User: The target is a bacterial IrrE N-terminal-like domain-containing protein.

Target sequence: MDQKYLLQAFEDLVQKLSIDLRYEKGDFSGGLCQMPNKTVLIINSKLPLEQKIRLIARELSHLKLNHIYIRPALRELIAEANRGN

Starting antibody Fv, with each chain numbered sequentially: VH: QVQLVESGGGVVQPGRSLRLSCAASGFPIKDYYMHWVRQAPGKGLEWVAVITKYLGSTYYTDSVKGRFTISRDNSKNTLYLQMNTLRAEDTAVYYCARDLFTVGEESYSYMDVWGKGTTVTVSS VL: DIQMTQSPSSLSASVGDRVTITCRASQSIGTNLNWYQQKPGKAPKLLIYAASSLASGVPSRFSGSGSGTDFTLTISSLQPEDFATYYCQQSKRYPLTFGGGTKVEIK

Co-folded model of the target and the binder:
């Protein structure tokens, strides 16, 4: 499966979850951030494509997603992120 | 028919290198998690390494980190294990295995197809 | 790392006996526990996945139970072809780990 397609699918999922996705430059990889009125996912825009995908999968793996439809490939990536630490 | 066949084992001296191959037939290895598992003579099974399906992430048991590299060539449908700086304790039968990682209400991972094994002997 | 402690390391039994093998994880693995059978000179064969689900083609005399840290493989009526070594394996986290094995021998 094309990694560009996977990243787009994850970005769509993040939006569906009402998480504000932001790409920023800096000396960090990224992560979920809880704010008073919203949840934000910040991603270093300079990360390689695969590292962006891995970061999103890892951050989503901490959420309870059992009751929503998620494309099978994305569920596999989220589940794998839990095994790798 | 679904099959895995390992090759490349042999007798080598400590400090040398060896590359194992695992040829898959009946399924494309790009669609599965692929593992190496070894078994020292008279001993139990020890997991060695995995390469993941979508991103090709690799994970290793501690005793081989920095010395072994798992890889695959999807066009040849072949899994590899590059073993550098071999030690006597690396002596084992090496199996490749297909991981059927399924996702539903809960995710499950298990090795449903195994190769026949290839023997690596590291001795002076 | 998650250590898997399997017992007994060996046992002797007769055809028709009920055989019970246990496996304990050093931390909770939910139901991420598999059982494999290995006969001398052969590759391992999957018996049970997800703690209790039978793999395709595995006879119903095999059953698995448990969750969390304590797991059991049961053979309800031992058959001649069941004399083998049995391994549990956790699939919760890397590195994946096996139990030490249980050799089932004919009495």
């Amino acid at each position: 499966m094309d990694q560009k397609y996977l990243l787009q699918a994850f970005e769509d999922l993040v939006q569906k979850l009402s998480i504000d996705l932001r790409y920023e430059k800096g000396d960090f990889s990224g992560g979920l951030c809880q704010m008073p009125n919203k949840t934000v996912l910040i991603i270093n825009s300079k990360l390689p494509l695969e590292q962006k995908i891995r970061l999103i999968a890892r951050e989503l793996s901490h959420l309870k997603l059992n009751h929503i439809y998620i494309r099978p490939a994305l569920r596999e990536l989220i589940a794998e992120a839990n095994r790798g630490n | 028919q679904v099959q895995l066949v390992e090759s490349g084992g042999g007798v080598v001296q400590p400090g040398r290198s060896l590359r194992l191959s695992c040829a898959a037939s009946g399924f494309p290895i790009k669609d599965y998690y692929m593992h190496w598992v070894r078994q020292a003579p008279g001993k139990g099974l020890e997991w060695v390494a995995v390469i993941t399906k979508y991103l090709g992430s690799t994970y290793y048991t501690d005793s081989v980190k920095g010395r072994f590299t798992i890889s695959r060539d999807n066009s040849k449908n072949t899994l590899y294990l590059q073993m550098n700086t071999l030690r006597a304790e690396d002596t084992a039968v090496y199996y490749c295995a297909r991981d059927l990682f399924t996702v539903g209400e809960e995710s499950y991972s298990y090795m449903d197809v195994w190769g026949k094994g290839t023997t690596v002997t590291v001795s002076s | 790392d998650i250590q898997m402690t399997q017992s007994p390391s060996s046992l002797s039994a007769s055809v028709g006996d009920r055989v019970t093998i246990t496996c304990r994880a050093s931390q909770s693995i939910g139901t991420n526990l598999n059982w494999y059978q290995q006969k001398p000179g052969k590759a391992p064969k999957l018996l049970i996945y997800a703690a209790s689900s039978l793999a395709s083609g595995v006879p119903s005399r095999f059953s698995g139970s448990g969750s969390g840290t304590d797991f059991t493989l049961t053979i309800s009526s031992l058959q001649p072809e069941d004399f083998a070594t049995y391994y549990c394996q956790q699939s919760k986290r890397y590195p994946l780990t096996f139990g030490g094995g249980t050799k089932v021998e004919i009495k």

Expert: All structures and binding outcomes here are computed predictions, not measurements.

User: Characterise the binding outcome of heavy Y33R/F101I.

Expert: Predicted binding is about unchanged, so the starting design remains the reference. Heavy Arg33 replaces packing against target Glu80 with a salt bridge, but sits near the like-charged target Arg83. Heavy Ile101 keeps the phenylalanine's contact with target Glu76 and loses Ala79 and Arg83. Gains and losses may cancel.

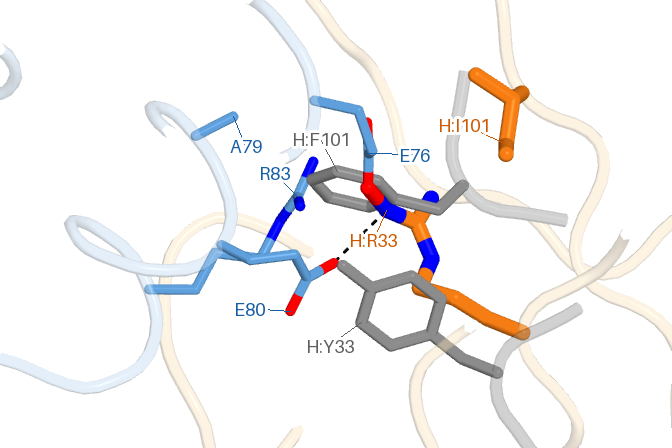
Heavy Y33R/F101I beside target Glu76, Ala79, Glu80 and Arg83, with old side chains gray, new ones orange and target residues blue. Throughout, dashed lines are the polar contacts of just the one model drawn; the text counts only contacts that most of the models share.

User: If we make light S91N, do we lose affinity?

Expert: No, predicted affinity is kept, and the reference stands. Both residues hydrogen-bond to target Arg83 through their backbone, which probably explains the tolerance.

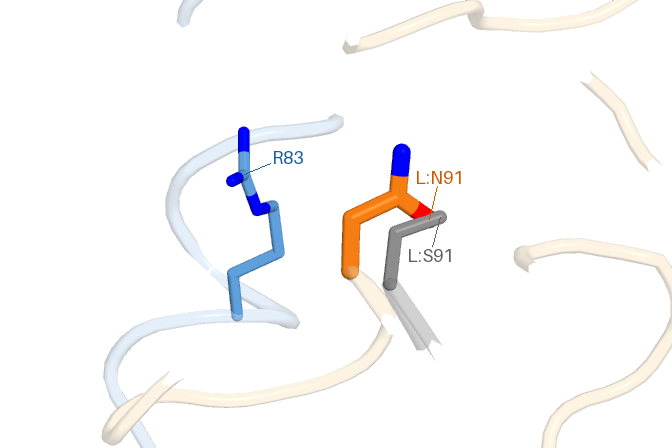
Light S91N beside target Arg83.

User: Does heavy Y59S/S109R with light Y94V bind more tightly or more loosely than the reference?

Expert: More loosely, the model predicts. Light Tyr94 hydrogen-bonds to target Glu80 and packs against Glu80, Arg83 and Gly84; valine retains only the backbone bond to Arg83. Heavy Ser59 loses the contact with target Gly84, and heavy Arg109 gives up a hydrogen bond to target Arg83. Any of these could contribute.

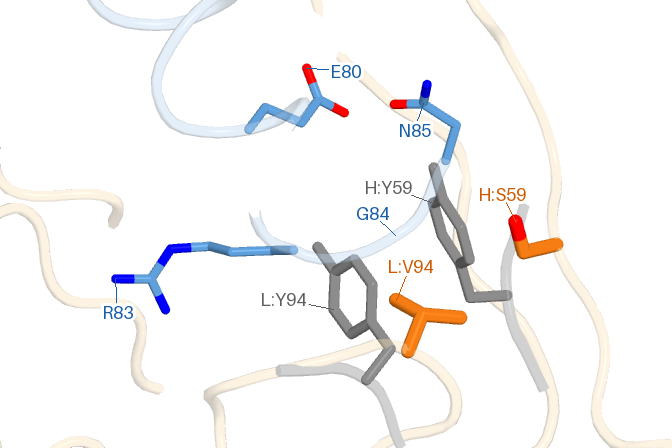
Light Y94V and heavy Y59S beside target Glu80, Arg83, Gly84 and Asn85.

User: Does heavy S57D with light Y94Q compromise binding?

Expert: Yes, it is predicted to. Heavy Asp57 turns a hydrogen bond with target Arg54 into a salt bridge, but brings negative charge near target Glu80. Light Gln94 only grazes target Arg83 and Gly84, losing the tyrosine's hydrogen bonds. The new salt bridge apparently cannot compensate.

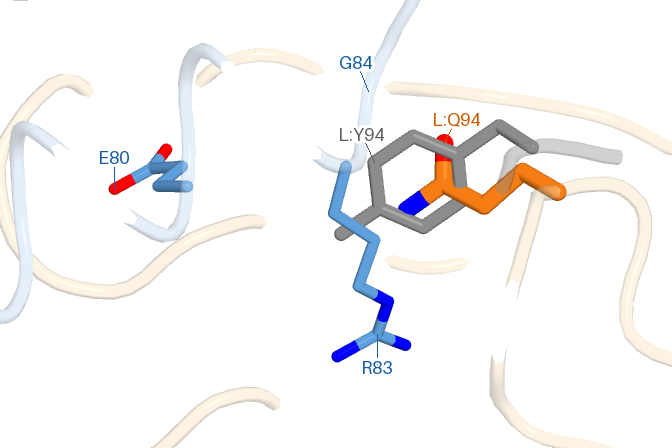
Light Y94Q beside target Glu80, Arg83 and Gly84.

User: Is heavy Y59T deleterious to binding?

Expert: No, it is predicted to be neutral, and the reference stays. Heavy Tyr59 rests against target Gly84, whereas threonine makes no lasting contact. Light Tyr94 gains a hydrogen bond to target Arg83. The ring at heavy 59 seems dispensable.

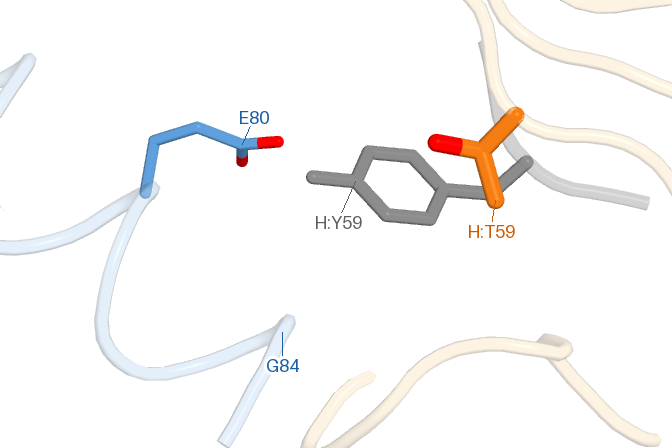
Heavy Y59T beside target Glu80 and Gly84.

User: What is the binding outcome of heavy F101I with light Y94G?

Expert: Impaired binding is predicted. Heavy Ile101 loses steady contact with the target, and light Gly94 trades the tyrosine's contacts for a backbone bond to target Asn85. F101I was tolerated alongside Y33R, so suspicion falls on losing the tyrosine, though that mutation is not isolated.

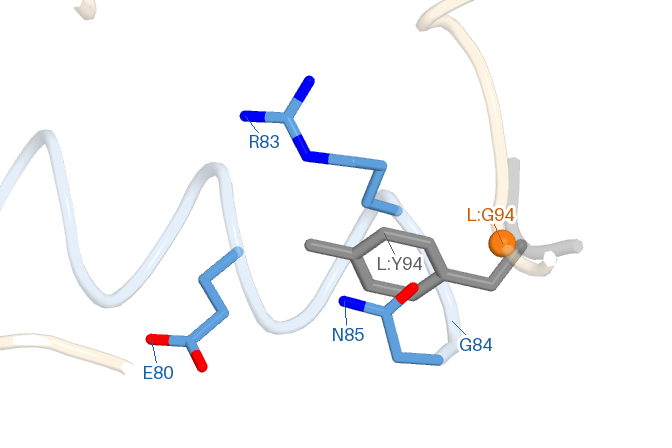
Light Y94G beside target Glu80, Arg83, Gly84 and Asn85.

User: If we make heavy Y33K/L55Y with light Y94L, does affinity fall?

Expert: Yes, predicted affinity falls sharply. The complex cannot be modelled reliably, so there are no new contacts to interpret. In the reference, heavy Leu55 nestles among target Glu50, Ile53, Arg54 and Leu77. A tyrosine might crowd that site, but heavy Tyr33 and light Tyr94 are lost too.

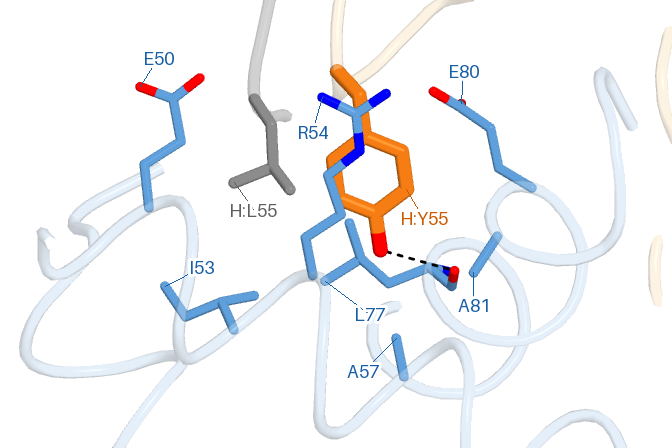
Heavy L55Y beside target Glu50, Ile53, Arg54 and Leu77.

User: Is binding tighter or looser with heavy Y54M/D99G and light Y94F?

Expert: Looser, by prediction. Heavy Met54 keeps the tyrosine's contacts with target Glu76 and Leu77 but loses Leu6 and Ala73. Heavy Gly99 removes a salt bridge to target Arg83. Light Phe94 still holds Arg83, but lacks the hydroxyl to bond with target Glu80. These losses cannot be weighed separately.

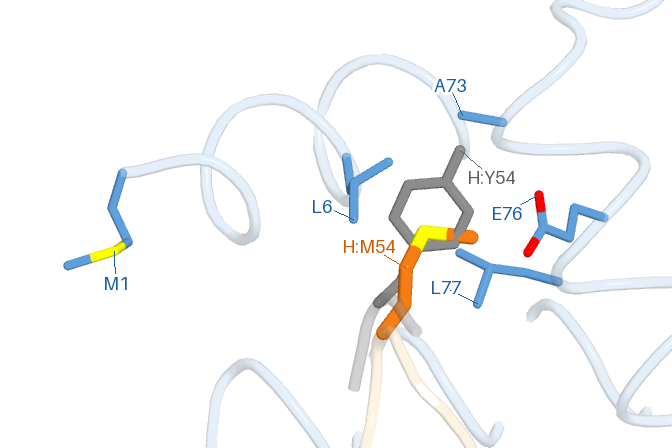
Heavy Y54M beside target Leu6, Ala73, Glu76 and Leu77.

User: Does light K92Y compromise binding relative to the reference?

Expert: No, it is expected to match the reference, which stays. Lysine and tyrosine both merely brush target Arg83, suggesting a peripheral position, although neighbouring light Arg93 now packs against that arginine.

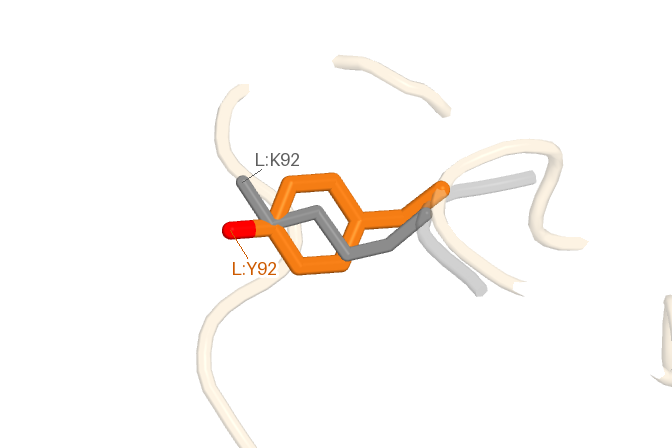
Light K92Y, with no target residue close enough to be drawn.

User: Is heavy Y54K with light R93Q/Y94K deleterious?

Expert: Yes, strongly so in the prediction, and no trustworthy binding arrangement emerges. Light Arg93 has little target contact to lose, but both tyrosines pack extensively. Flexible, charged lysines may be poor substitutes for their rings, though no contacts confirm this.

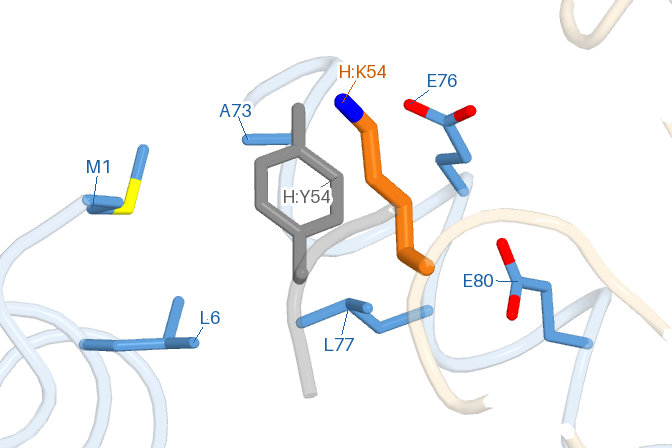
Heavy Y54K beside target Leu6, Ala73, Glu76 and Leu77.

User: Characterise the outcome of heavy Y33F/S109G with light Y94L.

Expert: Binding is predicted to weaken. Heavy Phe33 preserves the packing against target Glu80, but heavy Gly109 loses serine's hydrogen bond to target Arg83. Light Leu94 keeps its backbone bond to Arg83 and touches target Gly84, yet loses Glu80. The two losses are likelier causes than the conservative change at heavy 33.

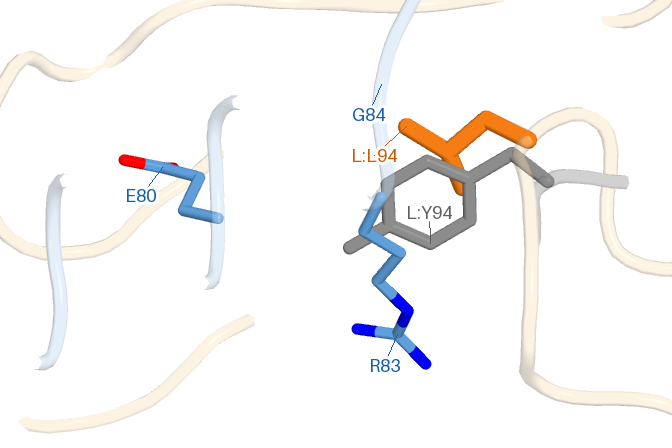
Light Y94L beside target Glu80, Arg83 and Gly84.

User: Do we lose affinity with heavy Y54R/S57Y?

Expert: No, computed affinity holds, and the starting design is still the reference. Heavy Arg54 exchanges broad packing for a salt bridge to target Glu76. Heavy Tyr57 packs against target Arg54, which serine hydrogen-bonded, and bonds to the backbone of target Glu50. Heavy Tyr33 and Tyr59 also gain hydrogen bonds. So heavy 54 can do without a ring, perhaps because these gains compensate.

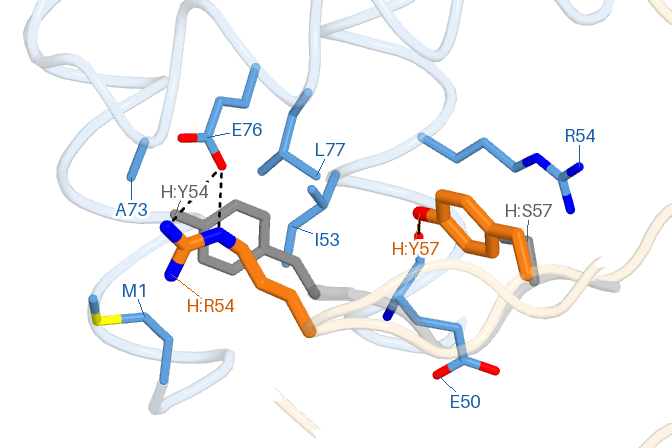
Heavy Y54R/S57Y beside target Glu50, Arg54, Glu76 and Leu77.

User: Does heavy Y33S/S107A bind more tightly or more loosely?

Expert: It is predicted to bind more tightly and becomes the reference. Heavy Ser107 only skims target Ala79, whereas alanine packs against target Arg75 and Glu76, and heavy Glu105 gains a backbone bond to Arg75. Heavy Ser33 largely withdraws from target Glu80, and light Tyr94 stops packing there. The heavy CDR3 loop may sit better against the helix, but neither mutation can be credited alone.

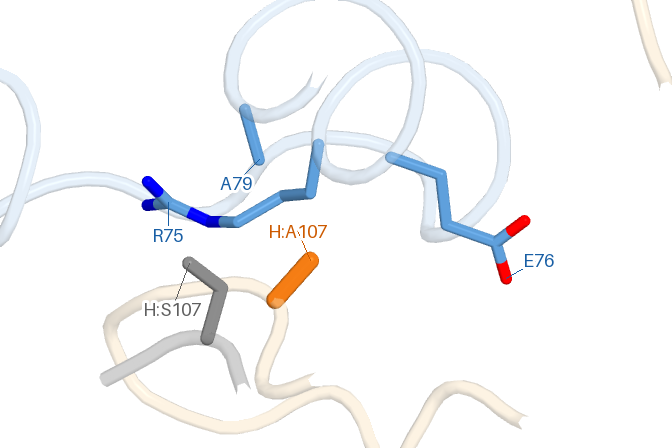
Heavy S107A beside target Arg75, Glu76 and Ala79.

User: Does heavy F101H compromise binding relative to this reference?

Expert: No, it is a predicted improvement and is carried forward. Heavy Phe101 packs against target Glu76, Glu80 and Arg83. Histidine concentrates on Glu76, packing against it and adding a hydrogen bond, while heavy Gly104 gains a backbone bond to target Arg75. A polar ring plausibly suits this charged surface better, even though heavy Ser109 loses its bond to target Arg83.

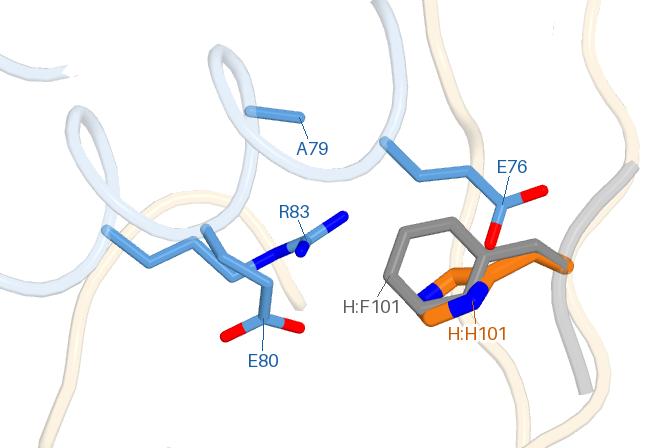
Heavy F101H beside target Glu76, Ala79, Glu80 and Arg83.

User: Is heavy H101T with light S91E/R93K deleterious?

Expert: No, it is predicted to be advantageous and becomes the reference. Light Glu91 keeps the backbone bond to target Arg83 and adds a salt bridge. Light 93 shifts from target Asn85 to bonding with the backbone of Asn82 and packing against Arg83. Heavy Thr101 still packs against target Glu76 but loses histidine's hydrogen bond. A firmer hold on Arg83 may explain the gain, since uncharged asparagine at light 91 made little difference, but the mutations are not separated.

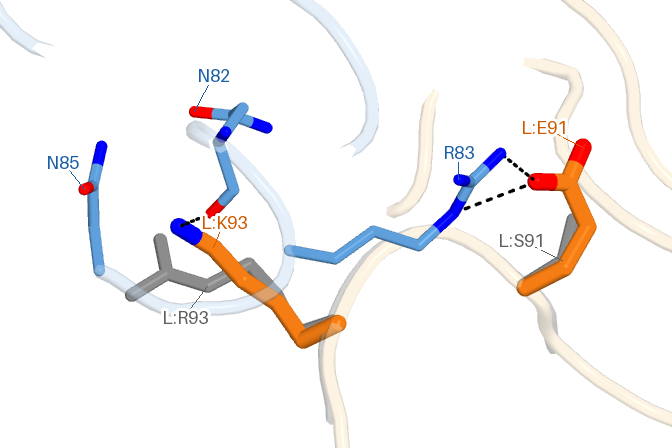
Light R93K/S91E beside target Asn82, Arg83 and Asn85.

User: Which design is best overall?

Expert: The one carrying heavy Y33S/F101T/S107A and light S91E/R93K. It is predicted to bind far better than the start, with a confidently modelled interface.

Its sequence is: VH: QVQLVESGGGVVQPGRSLRLSCAASGFPIKDYSMHWVRQAPGKGLEWVAVITKYLGSTYYTDSVKGRFTISRDNSKNTLYLQMNTLRAEDTAVYYCARDLTTVGEEAYSYMDVWGKGTTVTVSS VL: DIQMTQSPSSLSASVGDRVTITCRASQSIGTNLNWYQQKPGKAPKLLIYAASSLASGVPSRFSGSGSGTDFTLTISSLQPEDFATYYCQQEKKYPLTFGGGTKVEIK

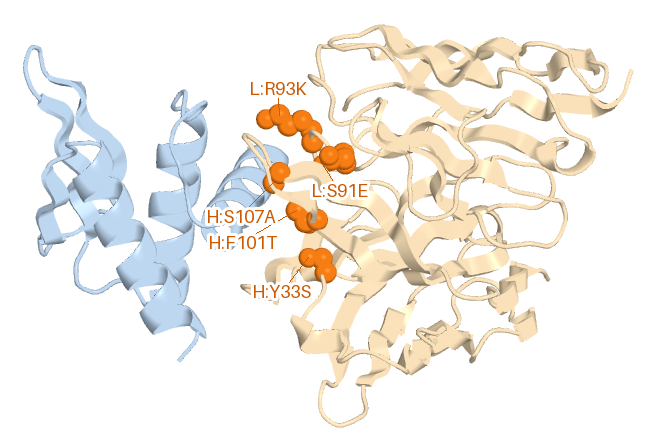
The whole final complex, with the target pale blue, the binder pale orange and side chains that differ from the start as orange spheres.

User: What does this target want from a binder?

Expert: The predictions favor holding the target helix from Pro72 to Arg83 at both ends. Near target Arg75 and Glu76, they favor a salt bridge from heavy Lys53, packing from heavy Val103, and backbone bonds from heavy Gly104 and Glu105. Heavy 101 does well with polar histidine or threonine, and small residues at heavy 33 and 107 help as a pair.

Heavy Tyr54 and Leu55 cover the hydrophobic patch around target Leu77 and Ile53, and heavy Ser57 bonds to target Arg54. Arginine at heavy 54 is tolerated together with tyrosine at heavy 57.

Around target Arg83, the predictions favor acidic light Glu91, with light Lys93 and Tyr94 supplying packing and bonds to the target backbone. Heavy 59 and light 92 appear permissive.

Above all, they argue against replacing light Tyr94: every variant without it fares worse, although each carries other mutations. Tyrosine at heavy 55 and lysine at heavy 33 or 54 also warrant caution, as they appear only in the combinations with the steepest predicted losses. New salt bridges with a like charge nearby bring no predicted gain in the combinations tried.